Scientist: The target is a cysteine-rich CPCC domain-containing protein from Alphaproteobacteria.

Target sequence: MDQFLFACPCCQFPTLSERGSYDICTICWWEDDGQDNETANQVWGGPNGPYSLARARTNFKRHGHMYDVGKGIDVVENPSRARKELLRYVDSVESAAKIELELLFRLLEKERLSR

Starting minibinder: NIRKLSEEEAEEYLDLFYERFEELAEEKGIDYDPEAVEYLSAVEETEEDGSRSVIFRVLHKNKIVYLIINLN

This is the structural model for those sequences.
């Protein structure tokens, strides 16, 4: 079935079916409230709490999710085997042009089922 | 299975790309502007059952959008 996917503004993986609808990217756990580059240094205080998008991006690059180390929800702090496998693939991607969507979505579904 | 499309191969799909982009944008209520589309890359994915898709990655109105087109 033909479809659009949008890159998550935090991790840049195509996990969102639309922008600004408060869907959670299940790679980095950023909840998409519509923030993007032009507002990235602001703290909006909504579902992402004290994190600006810029801070979330830095955290994702360092340890694979939006939160400071030790401050995340259980899913990211105590990852399942499936989530570790997903993040291993995520770490292996050298450029967005090389993302294998079928593999990514199978890993995402496996991670979802593990919760 | 994924194969990066050459620029020439991607060009063969451009008419289909713009037609499908416009149709899906209208269906989803997305403000489509063909003048704002910047091509980034395209790949073909083939599944184990032989199903094929072309995935375009573009910049549209400063957002990265993937358009997945089923070829089967």
């Amino acid at each position: 079935m033909d479809q659009f996917l949008f890159a998550c503004p935090c991790c840049q993986f195509p996990t969102l079916s639309e922008r600004g609808s408060y869907d959670i990217c299940t790679i980095c756990w950023w909840e998409d409230d519509g923030q993007d580059n032009e507002t990235a240094n602001q703290v909006w205080g909504g579902p992402n709490g004290p994190y600006s998008l810029a801070r979330a991006r830095t955290n994702f690059k360092r340890h694979g999710h939006m939160y400071d180390v030790g401050k995340g929800i259980d899913v990211v702090e105590n990852p399942s085997r499936a989530r570790k496998e997903l993040l291993r693939y995520v770490d292996s991607v050298e450029s967005a042009a090389k993302i294998e969507l079928e593999l990514l979505f199978r890993l995402l579904e496996k991670e979802r089922l593990s919760r | 299975n994924i194969r990066k499309l050459s620029e020439e191969e991607a060009e063969e799909y451009l008419d289909l790309f713009y037609e499908r982009f416009e149709e899906l944008a209208e269906e989803k209520g997305i403000d489509y502007d063909p003048e704002a589309v910047e091509y980034l890359s395209a790949v073909e994915e083939t599944e184990e059952d032989g199903s094929r898709s072309v995935i375009f990655r573009v910049l549209h109105k400063n957002k990265i959008v993937y358009l997945i087109i089923n070829l089967n």

How does the binder sit?

Colleague: Every structure and binding outcome here is computed rather than measured. The binder's fourth strand pairs with the backbone of target Gln3, Leu5 and Ala7. That strand and the binder's helix enclose target Phe4, while binder Glu45, Ile55 and Ile68 meet target Leu101. This design is our first reference.

Scientist: What do the binder changes Ile69 to Glu and Asn70 to Trp do?

Colleague: Predicted affinity is much lower. At the end of the fourth strand, Trp70 touches target Met1 but loses the backbone hydrogen bond to target Asp2, and position 69 gives up a marginal contact. The pairing may fray there.

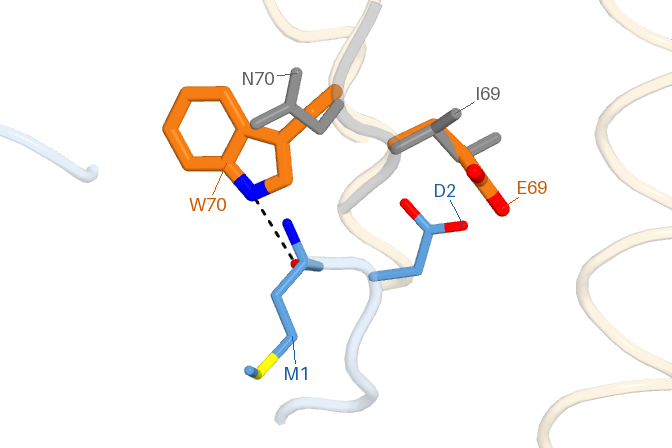
Ile69 to Glu and Asn70 to Trp near target Met1 and Asp2, with old side chains gray, new ones orange and target residues blue. In every panel, a dashed line is a polar contact in that particular model; the discussion ignores those that don't recur across predictions.

Scientist: And Thr46 to Ile with Leu67 to Gln?

Colleague: The variant comes out behind in the prediction. Ile46, on the second strand, only grazes target Glu102. Gln67 still meets target Phe4, but a polar amide probably suits that ring less than leucine does.

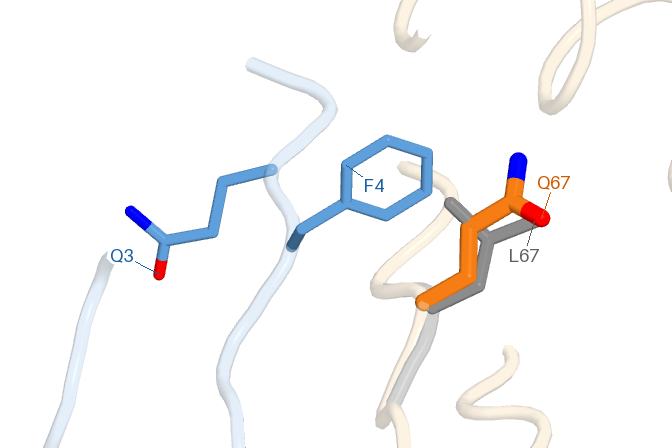
Leu67 to Gln beside target Gln3 and Phe4.

Scientist: In the helix, Arg20 to Glu and Lys28 to Ala?

Colleague: It is predicted to bind far more weakly. Ala28 rests against target Phe4, but Glu20 replaces a salt bridge to target Asp2 with neighboring negative charges. The binder shifts, plausibly through repulsion.

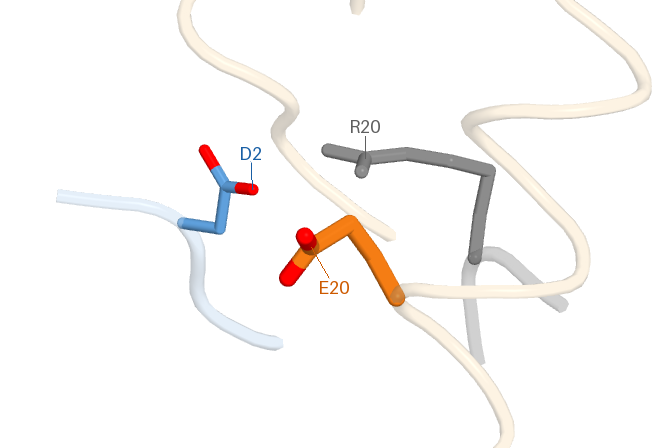
Arg20 to Glu beside target Asp2.

Scientist: What about Ala25 to Leu with Glu45 to Asn?

Colleague: Predicted affinity is lower. Leu25 keeps the helix's contact with target Phe4. On the second strand, the shorter Asn45 loses glutamate's hydrogen bonds to the backbone of target Leu101 and Glu102, a likely cost.

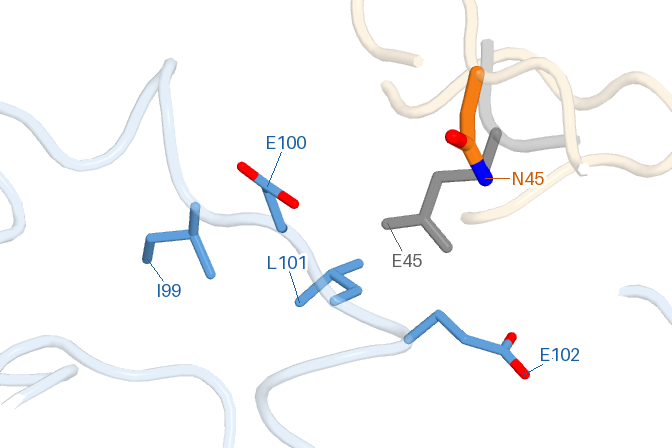
Glu45 to Asn near target Leu101 and Glu102.

Scientist: Lys63 to Asn and Asn70 to Ser, at opposite ends of the fourth strand?

Colleague: This variant comes out far ahead in the prediction and becomes the reference. Lys63 formed a salt bridge with target Asp36 but sat near the positive target Arg19. Neutral Asn63 hydrogen-bonds to that arginine and touches target Phe6. Ser70 keeps the backbone bond to target Asp2 and adds a hydrogen bond to the backbone of target Met1. Relieved repulsion and new bonds may both contribute.

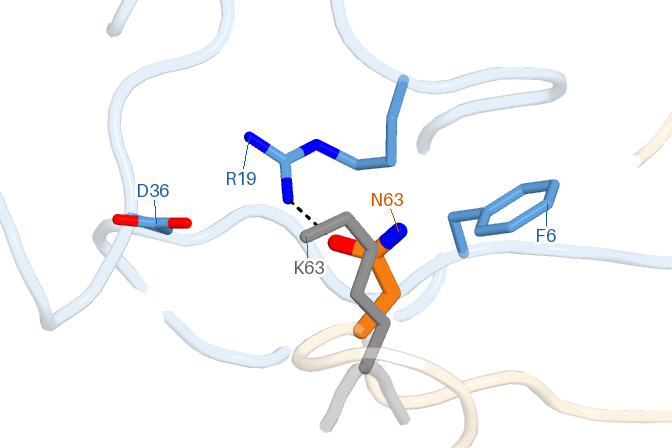
Lys63 to Asn among target Phe6, Arg19 and Asp36.

Scientist: From there, Glu45 to Arg and Val65 to Thr?

Colleague: Predicted binding is much weaker. Arg45 loses the hydrogen bonds to the target backbone, probably because they need an acceptor. On the fourth strand, the more polar Thr65 retains target Phe4 but loses target Phe6.

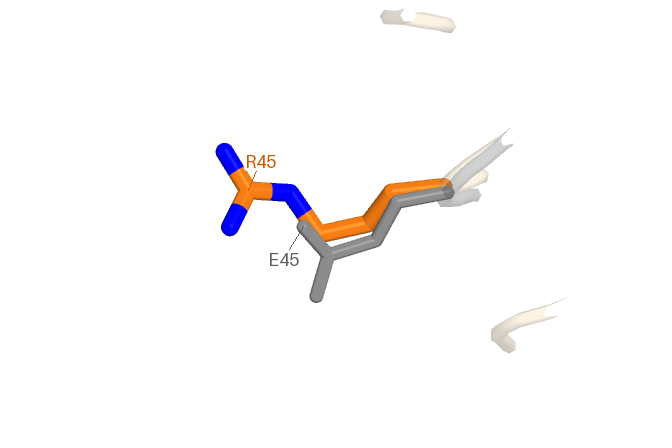
Glu45 to Arg, with the old binder laid onto the new pose and no target residue close enough to draw.

Scientist: How do Phe21 to His and Ile68 to Tyr fare?

Colleague: They fall far behind in the prediction. Tyr68 keeps its backbone bond but loses isoleucine's packing against target Gln3, Leu5 and Leu101, suggesting the ring fits poorly. In the helix, His21 offers target Phe4 a more polar partner.

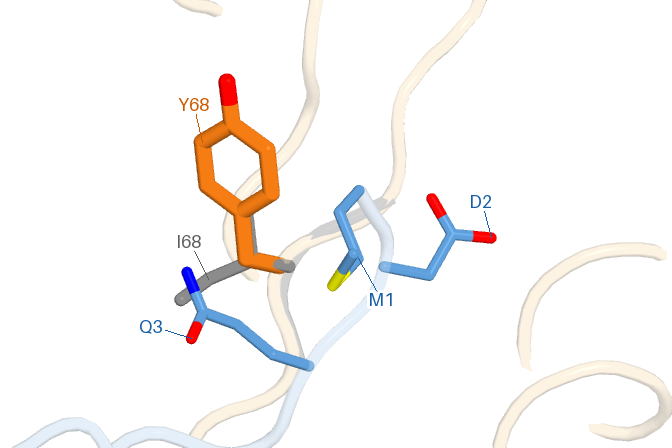
Ile68 to Tyr near target Met1, Asp2 and Gln3, with the old binder laid onto the new pose.

Scientist: Leu24 to Val with Glu45 to Ile?

Colleague: Predicted affinity drops sharply. From the helix, Val24 still reaches target Asp2, Gln3 and Phe4. The Ile45 side chain cannot hydrogen-bond and makes no lasting target contact, so it is the likelier cause.

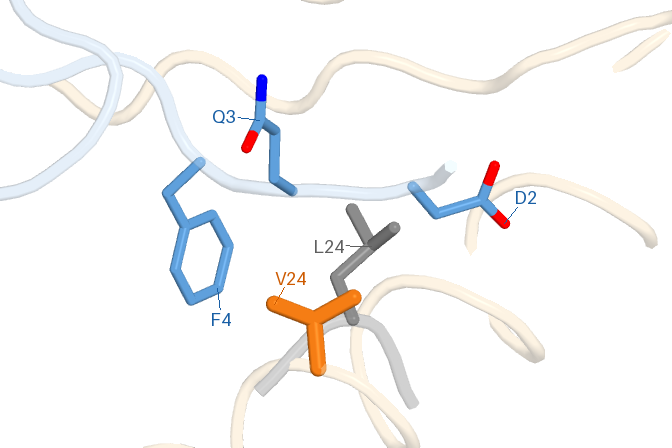
Leu24 to Val beside target Asp2, Gln3 and Phe4.

Scientist: And Phe21 to Leu with Leu24 to Gln?

Colleague: The variant is predicted to bind more weakly. Both residues still touch target Phe4, but position 24 loses target Asp2 and Gln3. A smaller hydrophobic surface around the ring may also matter.

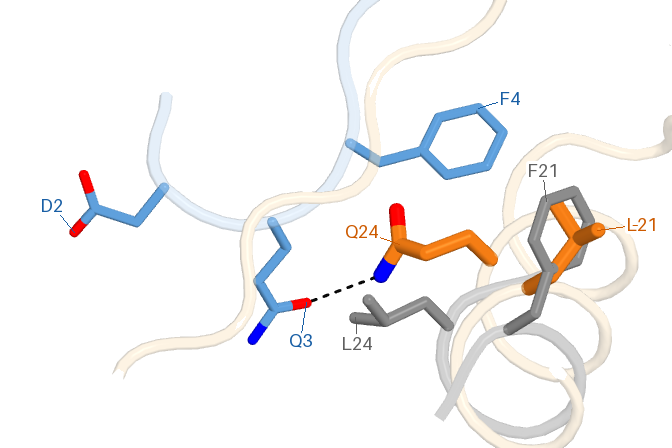
Phe21 to Leu and Leu24 to Gln near target Asp2, Gln3 and Phe4.

Scientist: What happens with Asn63 to Gln and Tyr66 to Ile?

Colleague: Predicted affinity is far lower. The longer Gln63 loses the hydrogen bond to target Arg19. Ile66 still meets target Leu5 and Pro14 but lacks tyrosine's hydrogen bond to the backbone of target Ala96. Binder Ile64 also unpairs from target Ala7.

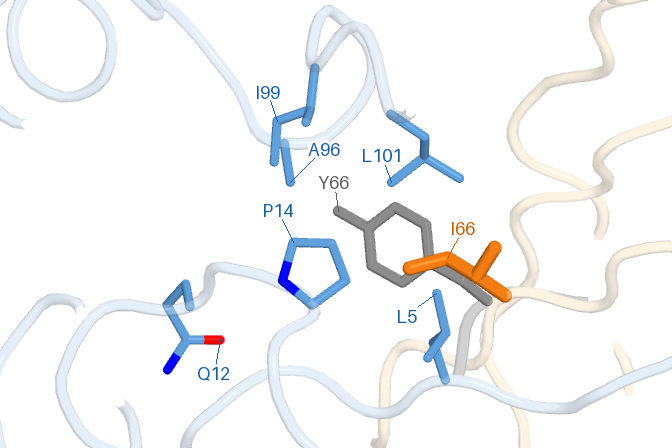
Tyr66 to Ile among target Leu5, Pro14 and Ala96.

Scientist: Arg57 to Phe and Ile68 to Leu?

Colleague: That pair lands far behind in the prediction. Phe57, on the third strand, gains target Ala97, Ile99 and Leu101, but the binder shifts and Leu68 loses its packing against target Gln3, Leu5 and Leu101. Shape seems to matter at 68, since leucine and isoleucine are the same size.

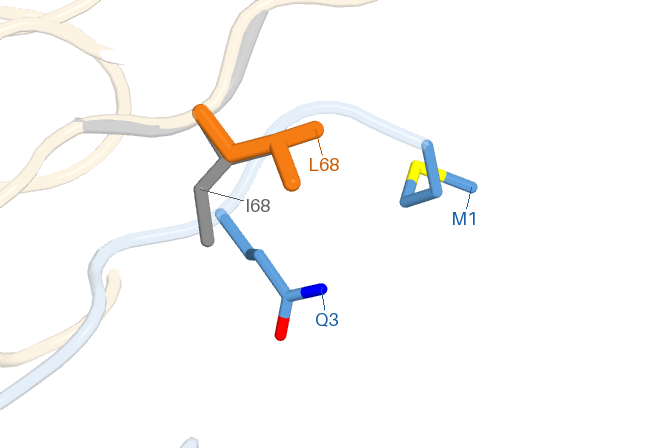
Ile68 to Leu near target Met1 and Gln3, with the old binder laid onto the new pose.

Scientist: Then Ala25 to Gln with Ile68 to Val?

Colleague: It is predicted to bind much more weakly. Gln25 still touches target Phe4, though it is more polar. Val68, a carbon smaller than isoleucine, no longer reaches target Leu5 or Leu101, perhaps leaving a gap.

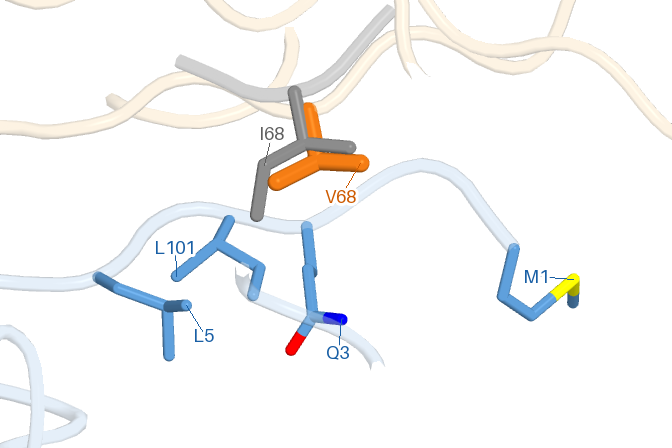
Ile68 to Val near target Gln3, Leu5 and Leu101.

Scientist: What about Arg20 to Lys and Tyr66 to Trp?

Colleague: This variant is predicted to bind more tightly and becomes the reference. Lys20 preserves the salt bridge to target Asp2. Trp66 gives up tyrosine's hydrogen bond to target Ala96 and its packing with target Leu5, but spreads across target Pro14, Ala96, Ala97, Ile99 and Leu101. That hydrophobic coverage plausibly helps, although neither change is isolated. Binder Lys28 also gains hydrogen bonds to the backbone of target Phe4 and Ser17.

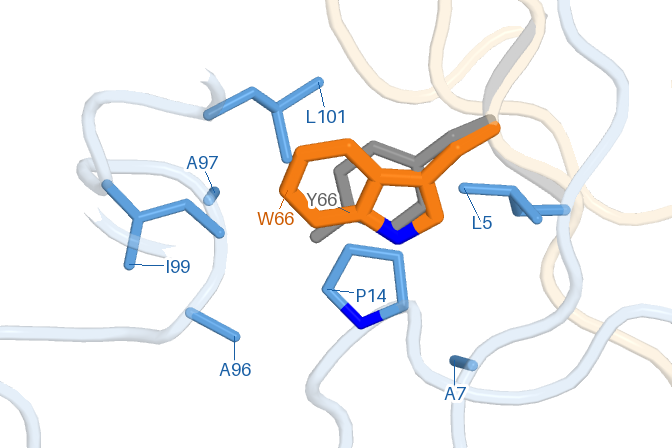
Tyr66 to Trp among target Pro14, Ala96, Ala97, Ile99 and Leu101.

Scientist: Asn1 to Ser and Val43 to Thr?

Colleague: Predicted affinity is about the same, so the reference stays. Before and after, the binder's first residue only brushes target Glu100, and position 43 on the second strand has no stable target contact.

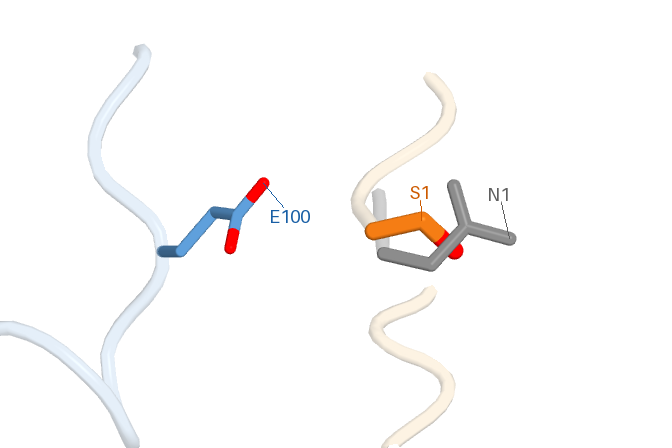
Asn1 to Ser near target Glu100.

Scientist: And Ile2 to Val with Val65 to Ile?

Colleague: They come out level in the prediction and are not kept. Val2, on the first strand, retains target Glu100 while losing target Lys98 and Ile99. Ile65 meets target Phe4 and Phe6 as valine does.

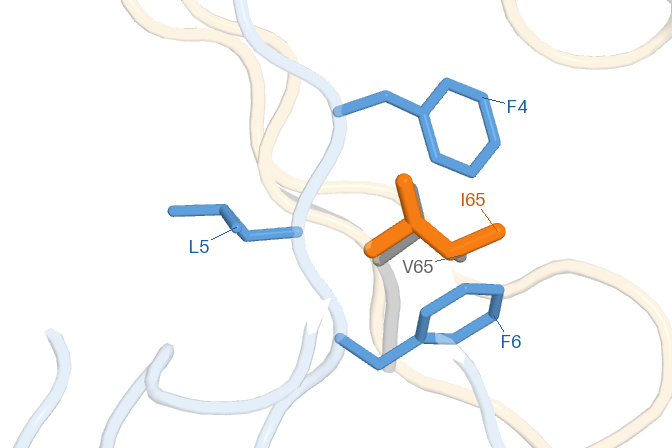
Val65 to Ile beside target Phe4, Leu5 and Phe6.

Scientist: What if Ile2 to Val comes with Leu24 to Lys?

Colleague: Predicted binding is again essentially unchanged, and the reference stands. Lys24 keeps contact with target Asp2 and Phe4 and hydrogen-bonds to the aspartate's backbone. Its long carbon chain may stand in for leucine.

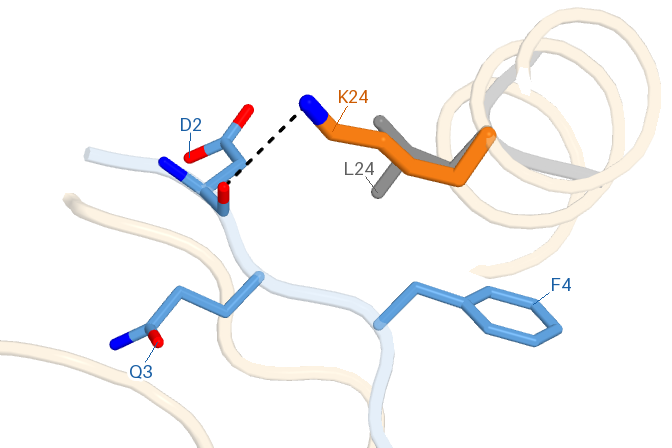
Leu24 to Lys beside target Asp2, Gln3 and Phe4.

Scientist: Ile55 to Leu and Trp66 to Ile?

Colleague: Expected affinity is much lower. Ile66 regains packing with target Leu5 but misses target Ala96, Ala97 and Ile99, while Leu55 on the third strand loses target Leu101. Both changes appear to uncover the same hydrophobic patch.

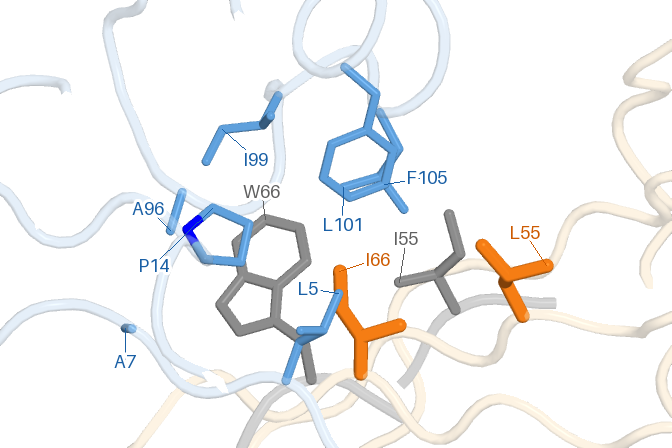
Ile55 to Leu and Trp66 to Ile near target Leu5, Ala96, Ile99, Leu101 and Phe105.

Scientist: How about Ala25 to Glu with Leu67 to Met?

Colleague: The prediction puts it behind the reference. Met67 maintains contact with target Phe4, whereas Glu25 loses it. A charged group probably suits the edge of that ring poorly.

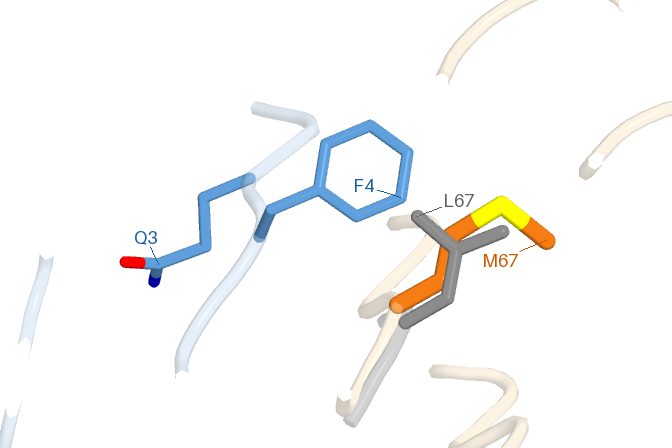
Leu67 to Met beside target Gln3 and Phe4.

Scientist: And Glu45 to Val with Glu47 to Ile?

Colleague: Predicted affinity is lower. These second-strand changes remove negative charges near target Glu102, but Val45 loses the hydrogen bonds to the target backbone and Ile47 hardly reaches that glutamate. The lost contacts seem to outweigh any relief from repulsion.

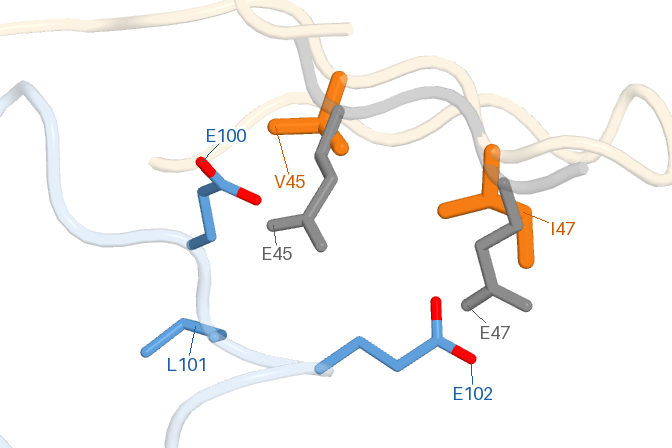
Glu45 to Val and Glu47 to Ile near target Glu100, Leu101 and Glu102.

Scientist: Which design is best overall?

Colleague: The one carrying Arg20 to Lys, Lys63 to Asn, Tyr66 to Trp and Asn70 to Ser. It is predicted to bind far more tightly than the start, with a confidently modelled interface.

Its sequence: NIRKLSEEEAEEYLDLFYEKFEELAEEKGIDYDPEAVEYLSAVEETEEDGSRSVIFRVLHKNNIVWLIISLN

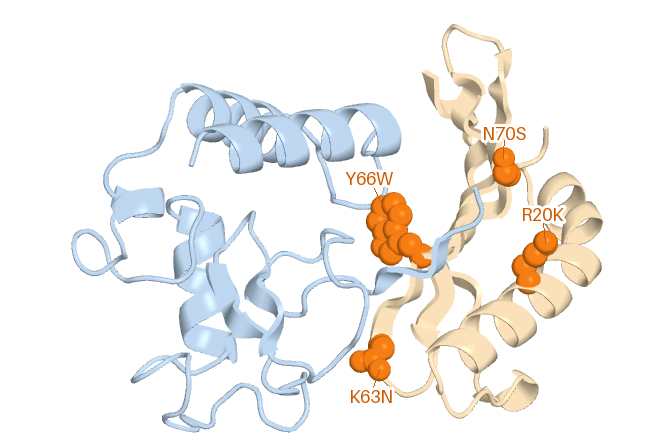
The final complex, with the target pale blue, the binder pale orange and side chains that differ from the start as orange spheres.

Scientist: So what does this target want from a binder?

Colleague: The predictions favor a strand paired along target Gln3 to Ala7, with hydrophobic side chains on both faces. Binder Phe21, Ala25, Ile30, Val65 and Leu67 surround target Phe4, with isoleucine tolerated at 65 and either leucine or lysine at 24. Around target Leu101, they favor a broad aromatic ring at binder position 66 and isoleucine at 55 and 68.

For the binder's polar contacts, they favor a positive charge at 20, glutamate at 45, asparagine at 63 and serine at 70. They disfavor a negative charge facing target Asp2, polar replacements at binder positions 21, 25, 65 and 67, and reshaping binder Ile68 or Glu45. Because the changes come in pairs, each single-position preference remains an inference.